# Shaping a minibinder against NirD

## The starting design

The target is NirD, the small subunit of nitrite reductase, from an Acidobacteriota bacterium.

Target sequence: MRWVRVAAADEVPDGRGRAFSAGDLRIALFRDGDTWHAIDESCPHEGTSLAAGVLHEGRVICPLHAWVFDVRTGQCPRGTHEGVRVYATRCEDGWVEVQTP

Starting 90-residue minibinder: MSEAEQRWLGRMFKRIFRIIINDFEEVERESKSPAIKREARRKADFYKELVRAVERNPKVDKEAHSRFFDLVEDGQFDLHKLRQADRRAQ

Folding the sequences together gives this model.
Amino acid sequence: MRWVRVAAADEVPDGRGRAFSAGDLRIALFRDGDTWHAIDESCPHEGTSLAAGVLHEGRVICPLHAWVFDVRTGQCPRGTHEGVRVYATRCEDGWVEVQTP
Amino acid sequence: MSEAEQRWLGRMFKRIFRIIINDFEEVERESKSPAIKREARRKADFYKELVRAVERNPKVDKEAHSRFFDLVEDGQFDLHKLRQADRRAQ
């Protein structure tokens, strides 16, 4: 496990997601005030980007199949479909870092 | 929230509601149960009215955003339950 610098702290606006590389991984990064949440970029059903989804109160809707994920846990809130992986985040020296395997 | 963001949400929710409509219409087409077909049609028509509502007012404000988001989650849950009911009816 290692920390990878992925974005400047101000690069991800509140209310939107953005996709970044974290080493060999593609992640979707979401901002909630001074906290960031990182999940797999790809929706498990298809390869579409969750960073392009509609975000509301820590939940994102996949734009291709309308699946919903909690960005904090990676799970479907009602458990009707599989989730995505969540990655630890931190902010160091004005940069958001993501912990990768 | 800017007017550009409100209009972007309108486009996104129309797209998302159409996905849900298509999924309910698939259940309607494929089910052998008349009761399941009727419920699938009822749900598809409900989400079609949501698409029409966004077409009439394409700027999705904060309250509509919250309401529409909840309706997406409800639709996914209802679809899940209906597919389960359809399997039991086979």

The binder lays helices 1 and 3 across NirD's strands and loops. Helix 1 runs from target Arg16 and Val54 to the Pro63–Ala66 stretch, while helix 3 crosses from target Val54 toward Arg78 and Thr80. All structures and binding effects here come from computation rather than measurement. Each variant changes a binder residue in the reference, the best design so far.

## Helix 2 and the middle of helix 3

Problem: Pro34, in helix 2, has no persistent contact with NirD. What does p.Pro34Ala do?

Solution: Predicted binding is essentially unchanged, so the reference stays. Alanine also makes no lasting contact, which probably explains the indifference.

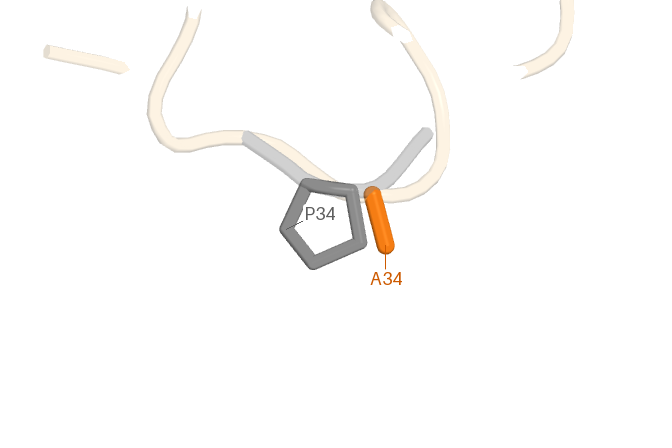
The p.Pro34Ala site, with no target residue close enough to draw; close-ups show old side chains in gray, new ones in orange and target residues in blue. These views use one predicted model apiece and draw its polar contacts as dashes; the text counts only contacts that most of the models share.

Problem: Glu73, in helix 3, rests against target Arg59 and Val68 and forms a salt bridge with that arginine. How does p.Glu73Leu fare?

Solution: The variant is expected to be a weaker binder and is dropped. Leucine touches target Val68 and Pro77, but this nonpolar contact apparently cannot repay the lost charge pair.

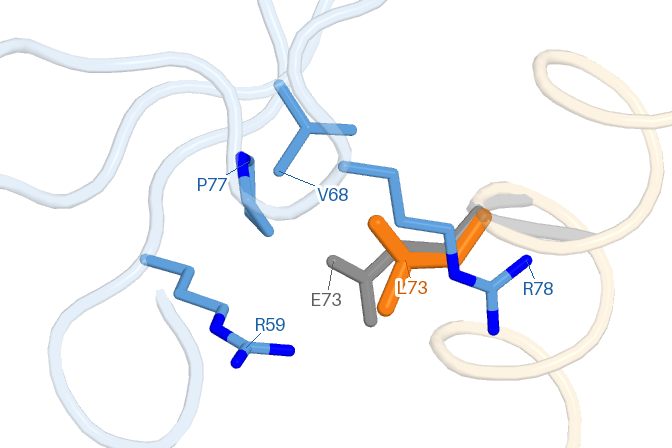
The p.Glu73Leu substitution with target Arg59, Val68, Pro77 and Arg78.

Problem: Phe69, in helix 3, lies against target Val54, Leu55, His56, Arg59, Val60, Ile61 and Val68. What follows from p.Phe69Ala?

Solution: A much weaker binder is expected, and Phe69 stays. No reliable binding arrangement emerges, probably because a methyl group cannot cover the broad, largely hydrophobic surface beneath the ring.

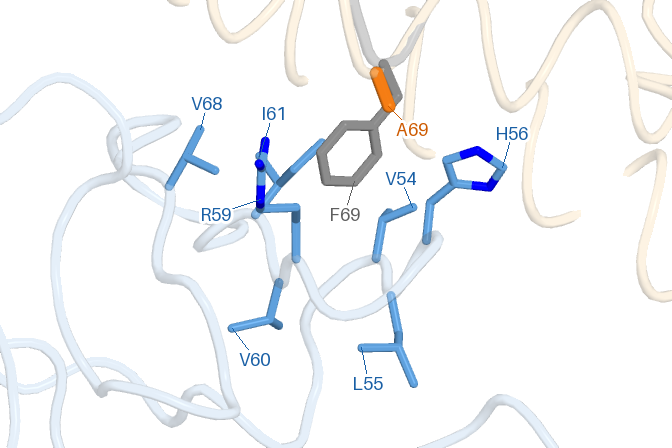
The p.Phe69Ala substitution with target Val54–His56, Arg59–Ile61 and Val68.

## Helix 1 and the Arg59 site

Problem: Ile19, in helix 1, meets the target's Leu64, His65 and Ala66. What is the effect of p.Ile19Tyr?

Solution: This variant is expected to be a far weaker binder and is set aside. Its placement on NirD is uncertain; the long, rigid tyrosine may crowd a loop that accommodates isoleucine.

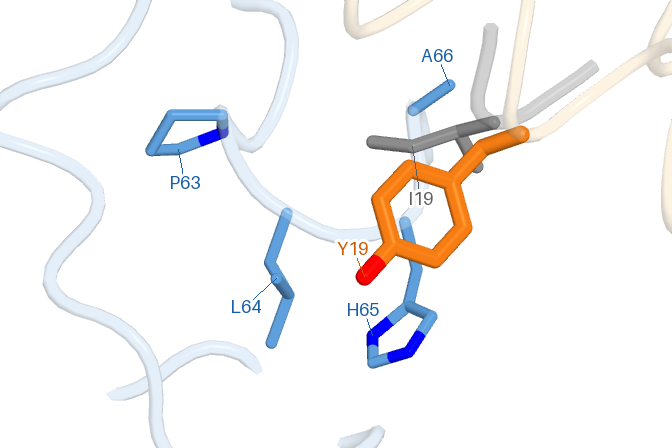
The p.Ile19Tyr substitution with target Pro63, Leu64, His65 and Ala66.

Problem: Met12, in helix 1, leans on target Val54 and Pro63. How does p.Met12Ser compare?

Solution: It is expected to be a stronger binder and becomes the reference. Serine only grazes target Val54, so its own contacts do not explain the gain. Removing bulk may let the helix settle more comfortably.

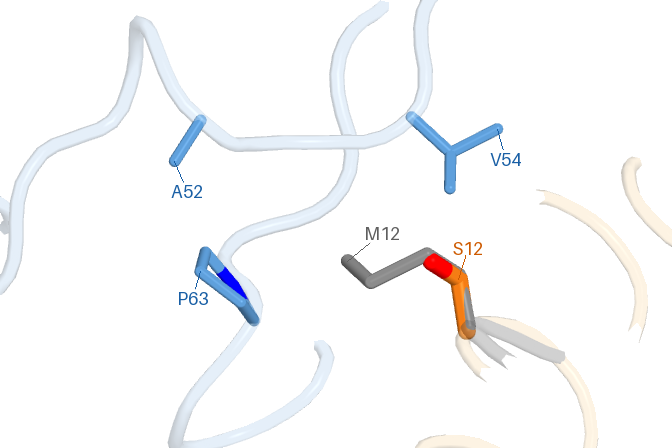
The p.Met12Ser substitution with target Ala52, Val54 and Pro63.

Problem: With Ser12 in place, Glu73 still touches target Val68 and pairs with Arg59. What does p.Glu73Leu do in this background?

Solution: The expectation is a much weaker binder, so glutamate remains. This time the complex cannot be modelled with confidence, suggesting that the new reference still depends on the salt bridge.

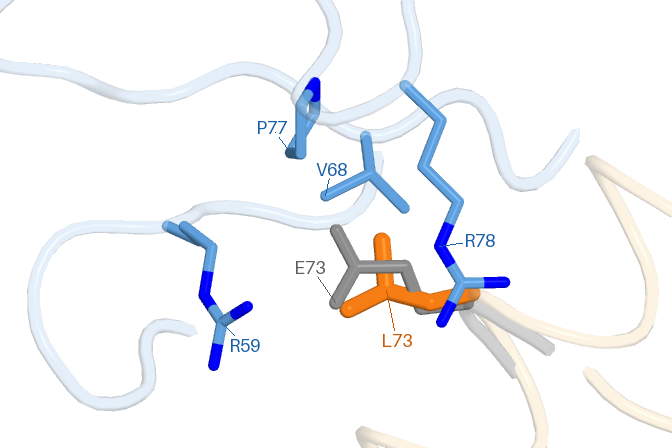
The p.Glu73Leu substitution with target Arg59, Val68, Pro77 and Arg78.

Problem: Ile16, in helix 1, sits against target Ile61. What happens with p.Ile16Phe?

Solution: A weaker binder is expected, and Ile16 is kept. The ring reaches target Val54, Ile61, Pro63 and Ala66, but binder Phe13 leaves Val54, and binder His65 loses a hydrogen bond to the target's Leu55 backbone. The added bulk seems to displace its neighbours.

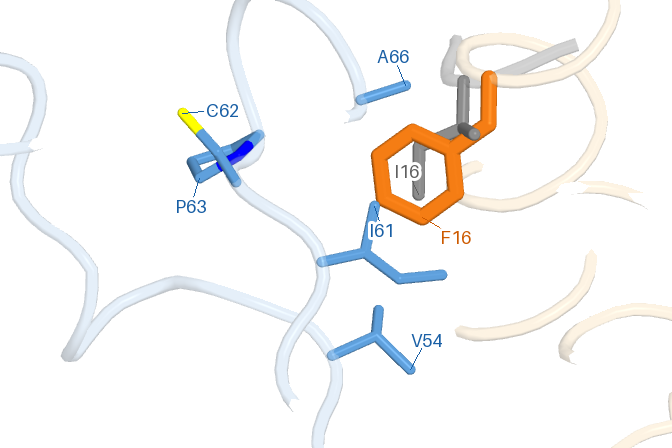
The p.Ile16Phe substitution with target Val54, Ile61, Cys62, Pro63 and Ala66.

Problem: Glu73 lies along target Val68 and offers its negative charge to Arg59. What comes of p.Glu73His?

Solution: The variant is expected to be a far weaker binder and is discarded. It finds no dependable fit. Histidine is polar but lacks the negative charge that probably matters beside arginine.

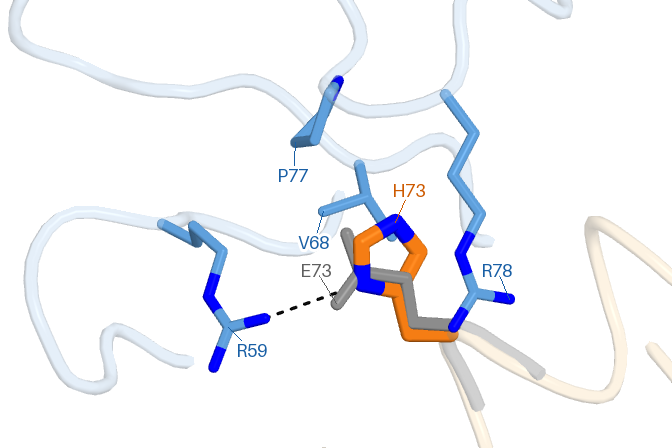
The p.Glu73His substitution with target Arg59, Val68, Pro77 and Arg78.

Problem: Trp8, early in helix 1, covers target Val54 in the reference. How does p.Trp8Val fare?

Solution: Tryptophan stays, since the variant is expected to be a much weaker binder. Valine holds no lasting contact, and binder Leu9 also comes off target Val54. The large indole likely seats this end of the helix.

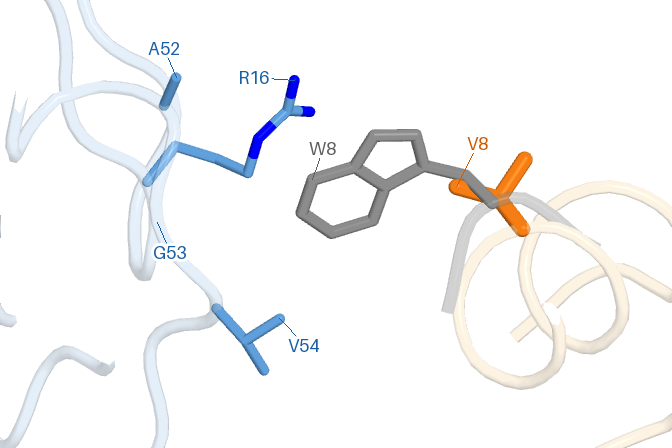
The p.Trp8Val substitution with target Arg16, Ala52, Gly53 and Val54.

Problem: Glu73 contacts target Val68 and the charged Arg59. What is the result of p.Glu73Phe?

Solution: A far weaker binder is expected, leaving the reference as it is. The binder's position becomes uncertain. An aromatic ring can stack on arginine, but here it appears to be a poor replacement for a carboxylate.

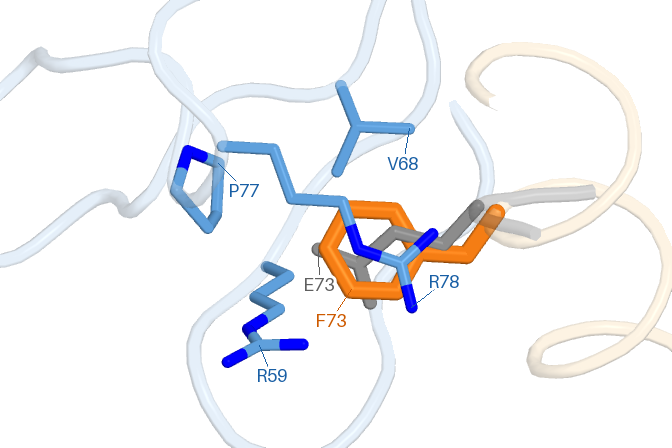
The p.Glu73Phe substitution with target Arg59, Val68, Pro77 and Arg78.

## The ends of the interface

Problem: Glu5, near the start of helix 1, only brushes target Arg16. What does p.Glu5Leu do?

Solution: It is expected to be a much weaker binder and is not retained. No convincing complex is found. So light a contact hardly explains this, though attraction between opposite charges can act without close packing.

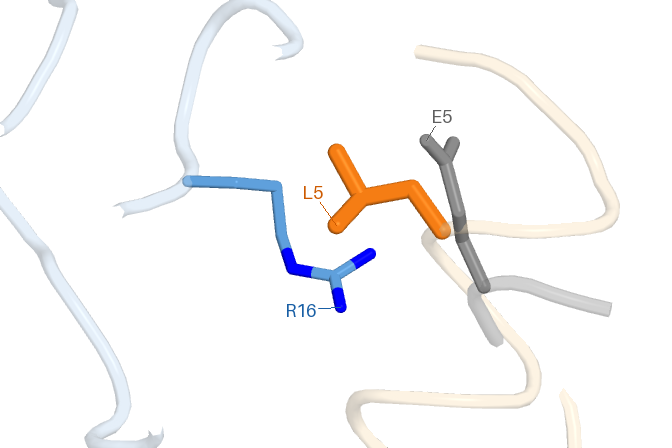
The p.Glu5Leu substitution with target Arg16.

Problem: At the other end, His80 of helix 3 rests on target Thr80. How does p.His80Phe compare?

Solution: The variant is expected to be about as strong a binder, and histidine stays. Phenylalanine touches the same threonine, suggesting that either ring serves.

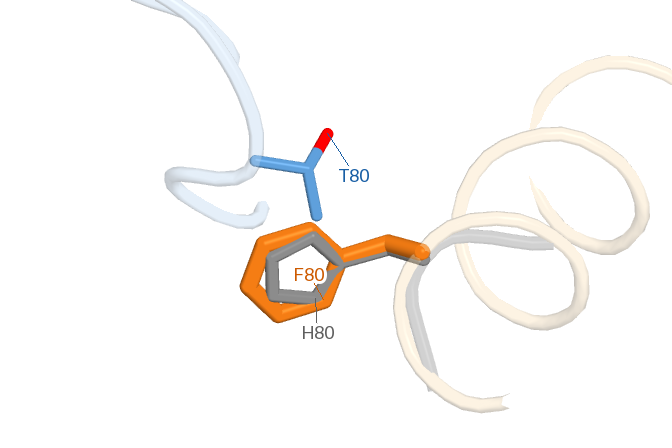
The p.His80Phe substitution with target Thr80.

## The central strands and neighbouring loops

Problem: Phe13, in helix 1, presses on target Val54. What follows from p.Phe13Tyr?

Solution: A stronger binder is expected, and this becomes the reference. Tyrosine keeps the Val54 contact. Elsewhere, binder His65 leaves target Val54, binder Ser66 loses its hydrogen bond to target His56, and binder Phe69 leaves target Leu55. These changes do not account for the gain; perhaps the hydroxyl suits a partly exposed position.

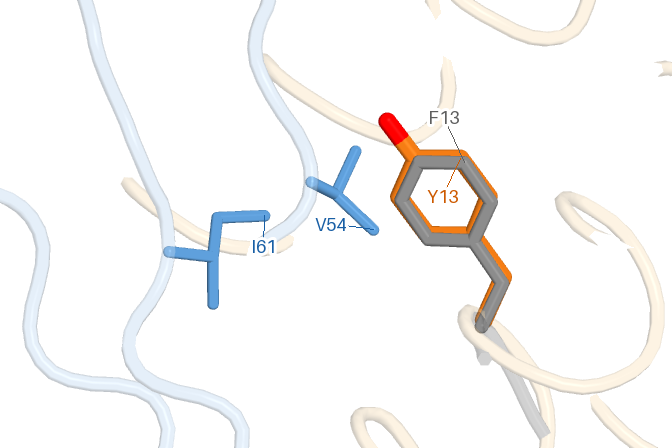
The p.Phe13Tyr substitution with target Val54 and Ile61.

Problem: Gln76, in helix 3, touches target Ala66 and hydrogen-bonds to the backbone of target His65 and Ala66. What happens with p.Gln76Thr?

Solution: This variant is expected to be a weaker binder, so Gln76 remains. Threonine still touches Ala66, but the hydrogen bonds vanish, and binder Leu9 slips off target Val54. Threonine is probably too short to reach that backbone.

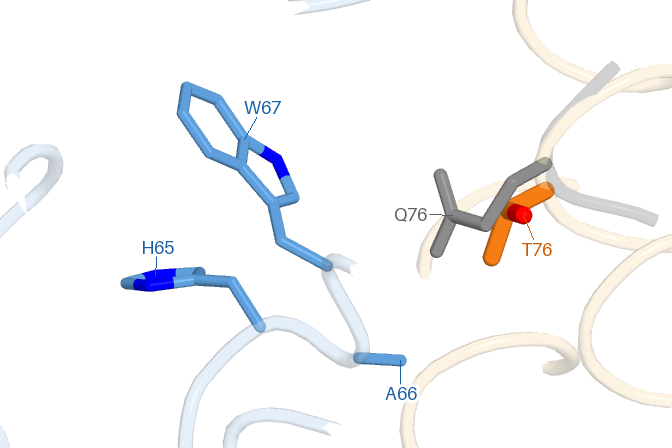
The p.Gln76Thr substitution with target His65, Ala66 and Trp67.

Problem: Glu73 retains its contact with target Val68 and its salt bridge to Arg59. What is the effect of p.Glu73Asp?

Solution: The expectation is a weaker binder, and glutamate is kept. Aspartate pairs with target Arg78 instead, while binder Phe69 loses touch with target Val60. Charge seems to preserve a defined fit, but reaching Arg59 apparently takes glutamate's extra methylene.

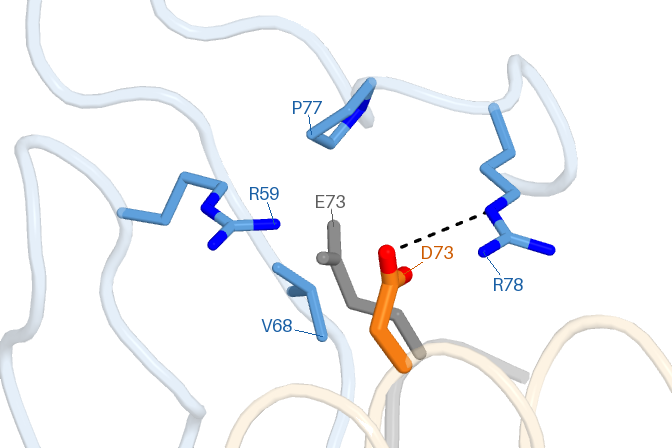
The p.Glu73Asp substitution with target Arg59, Val68, Pro77 and Arg78.

Problem: Tyr13 now lies on target Val54. How does p.Tyr13Ile fare?

Solution: It is expected to be a far weaker binder, and tyrosine stays. No trustworthy arrangement is obtained. Since phenylalanine and tyrosine both maintain the contact, a flat ring probably fits where a short, branched chain does not.

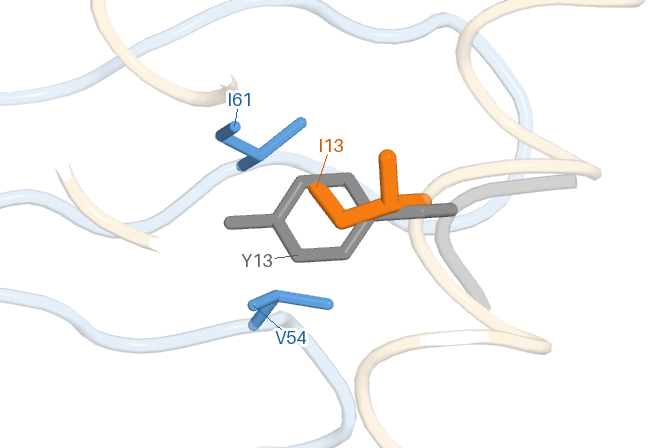
The p.Tyr13Ile substitution with target Val54 and Ile61.

Problem: Phe69 spans target Val54, His56, Arg59, Val60, Ile61 and Val68. What comes of p.Phe69Gln?

Solution: A much weaker binder is expected, so the reference stands. As with alanine, the binding geometry is unresolved. Glutamine offers more length, but this patch seems to need a broad nonpolar face.

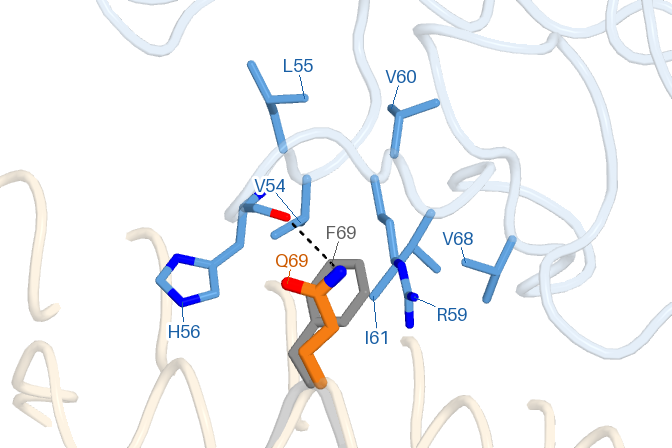
The p.Phe69Gln substitution with target Val54–His56, Arg59–Ile61 and Val68.

## What NirD wants from a binder

The best design carries p.Met12Ser + p.Phe13Tyr. It is expected to be a far stronger binder than the start, and its interface is modelled with confidence.

Final sequence: MSEAEQRWLGRSYKRIFRIIINDFEEVERESKSPAIKREARRKADFYKELVRAVERNPKVDKEAHSRFFDLVEDGQFDLHKLRQADRRAQ

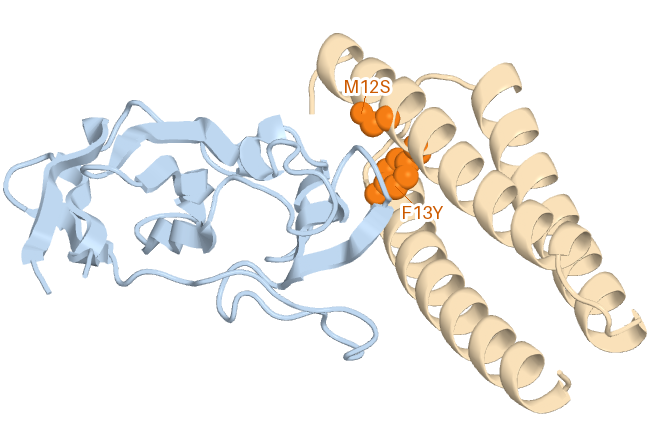
The final complex, with the target in pale blue, the binder in pale orange and side chains that differ from the start as orange spheres.

The predictions favor a hydrophobic centre with aromatic side chains in particular places: binder Phe69 across the target's strands, and Trp8 and Tyr13 on target Val54. Nearby, they favor less bulk, with serine at binder position 12 and isoleucine at 16 and 19.

Around that centre, they favor polar side chains with enough reach. Binder Glu73 pairs with target Arg59, Gln76 hydrogen-bonds to the target's His65–Ala66 backbone, and Glu5 forms a salt bridge with target Arg16 in the final model. Binder Asp74 also pairs with target Arg78, although that position is untested. Positions 34 and 80 tolerate the substitutions tried.

The predictions argue against replacing the aromatics at 8, 13 and 69 with smaller non-aromatic residues, adding rings at 16 or 19, removing the charge at 5 or 73, and shortening 73 or 76.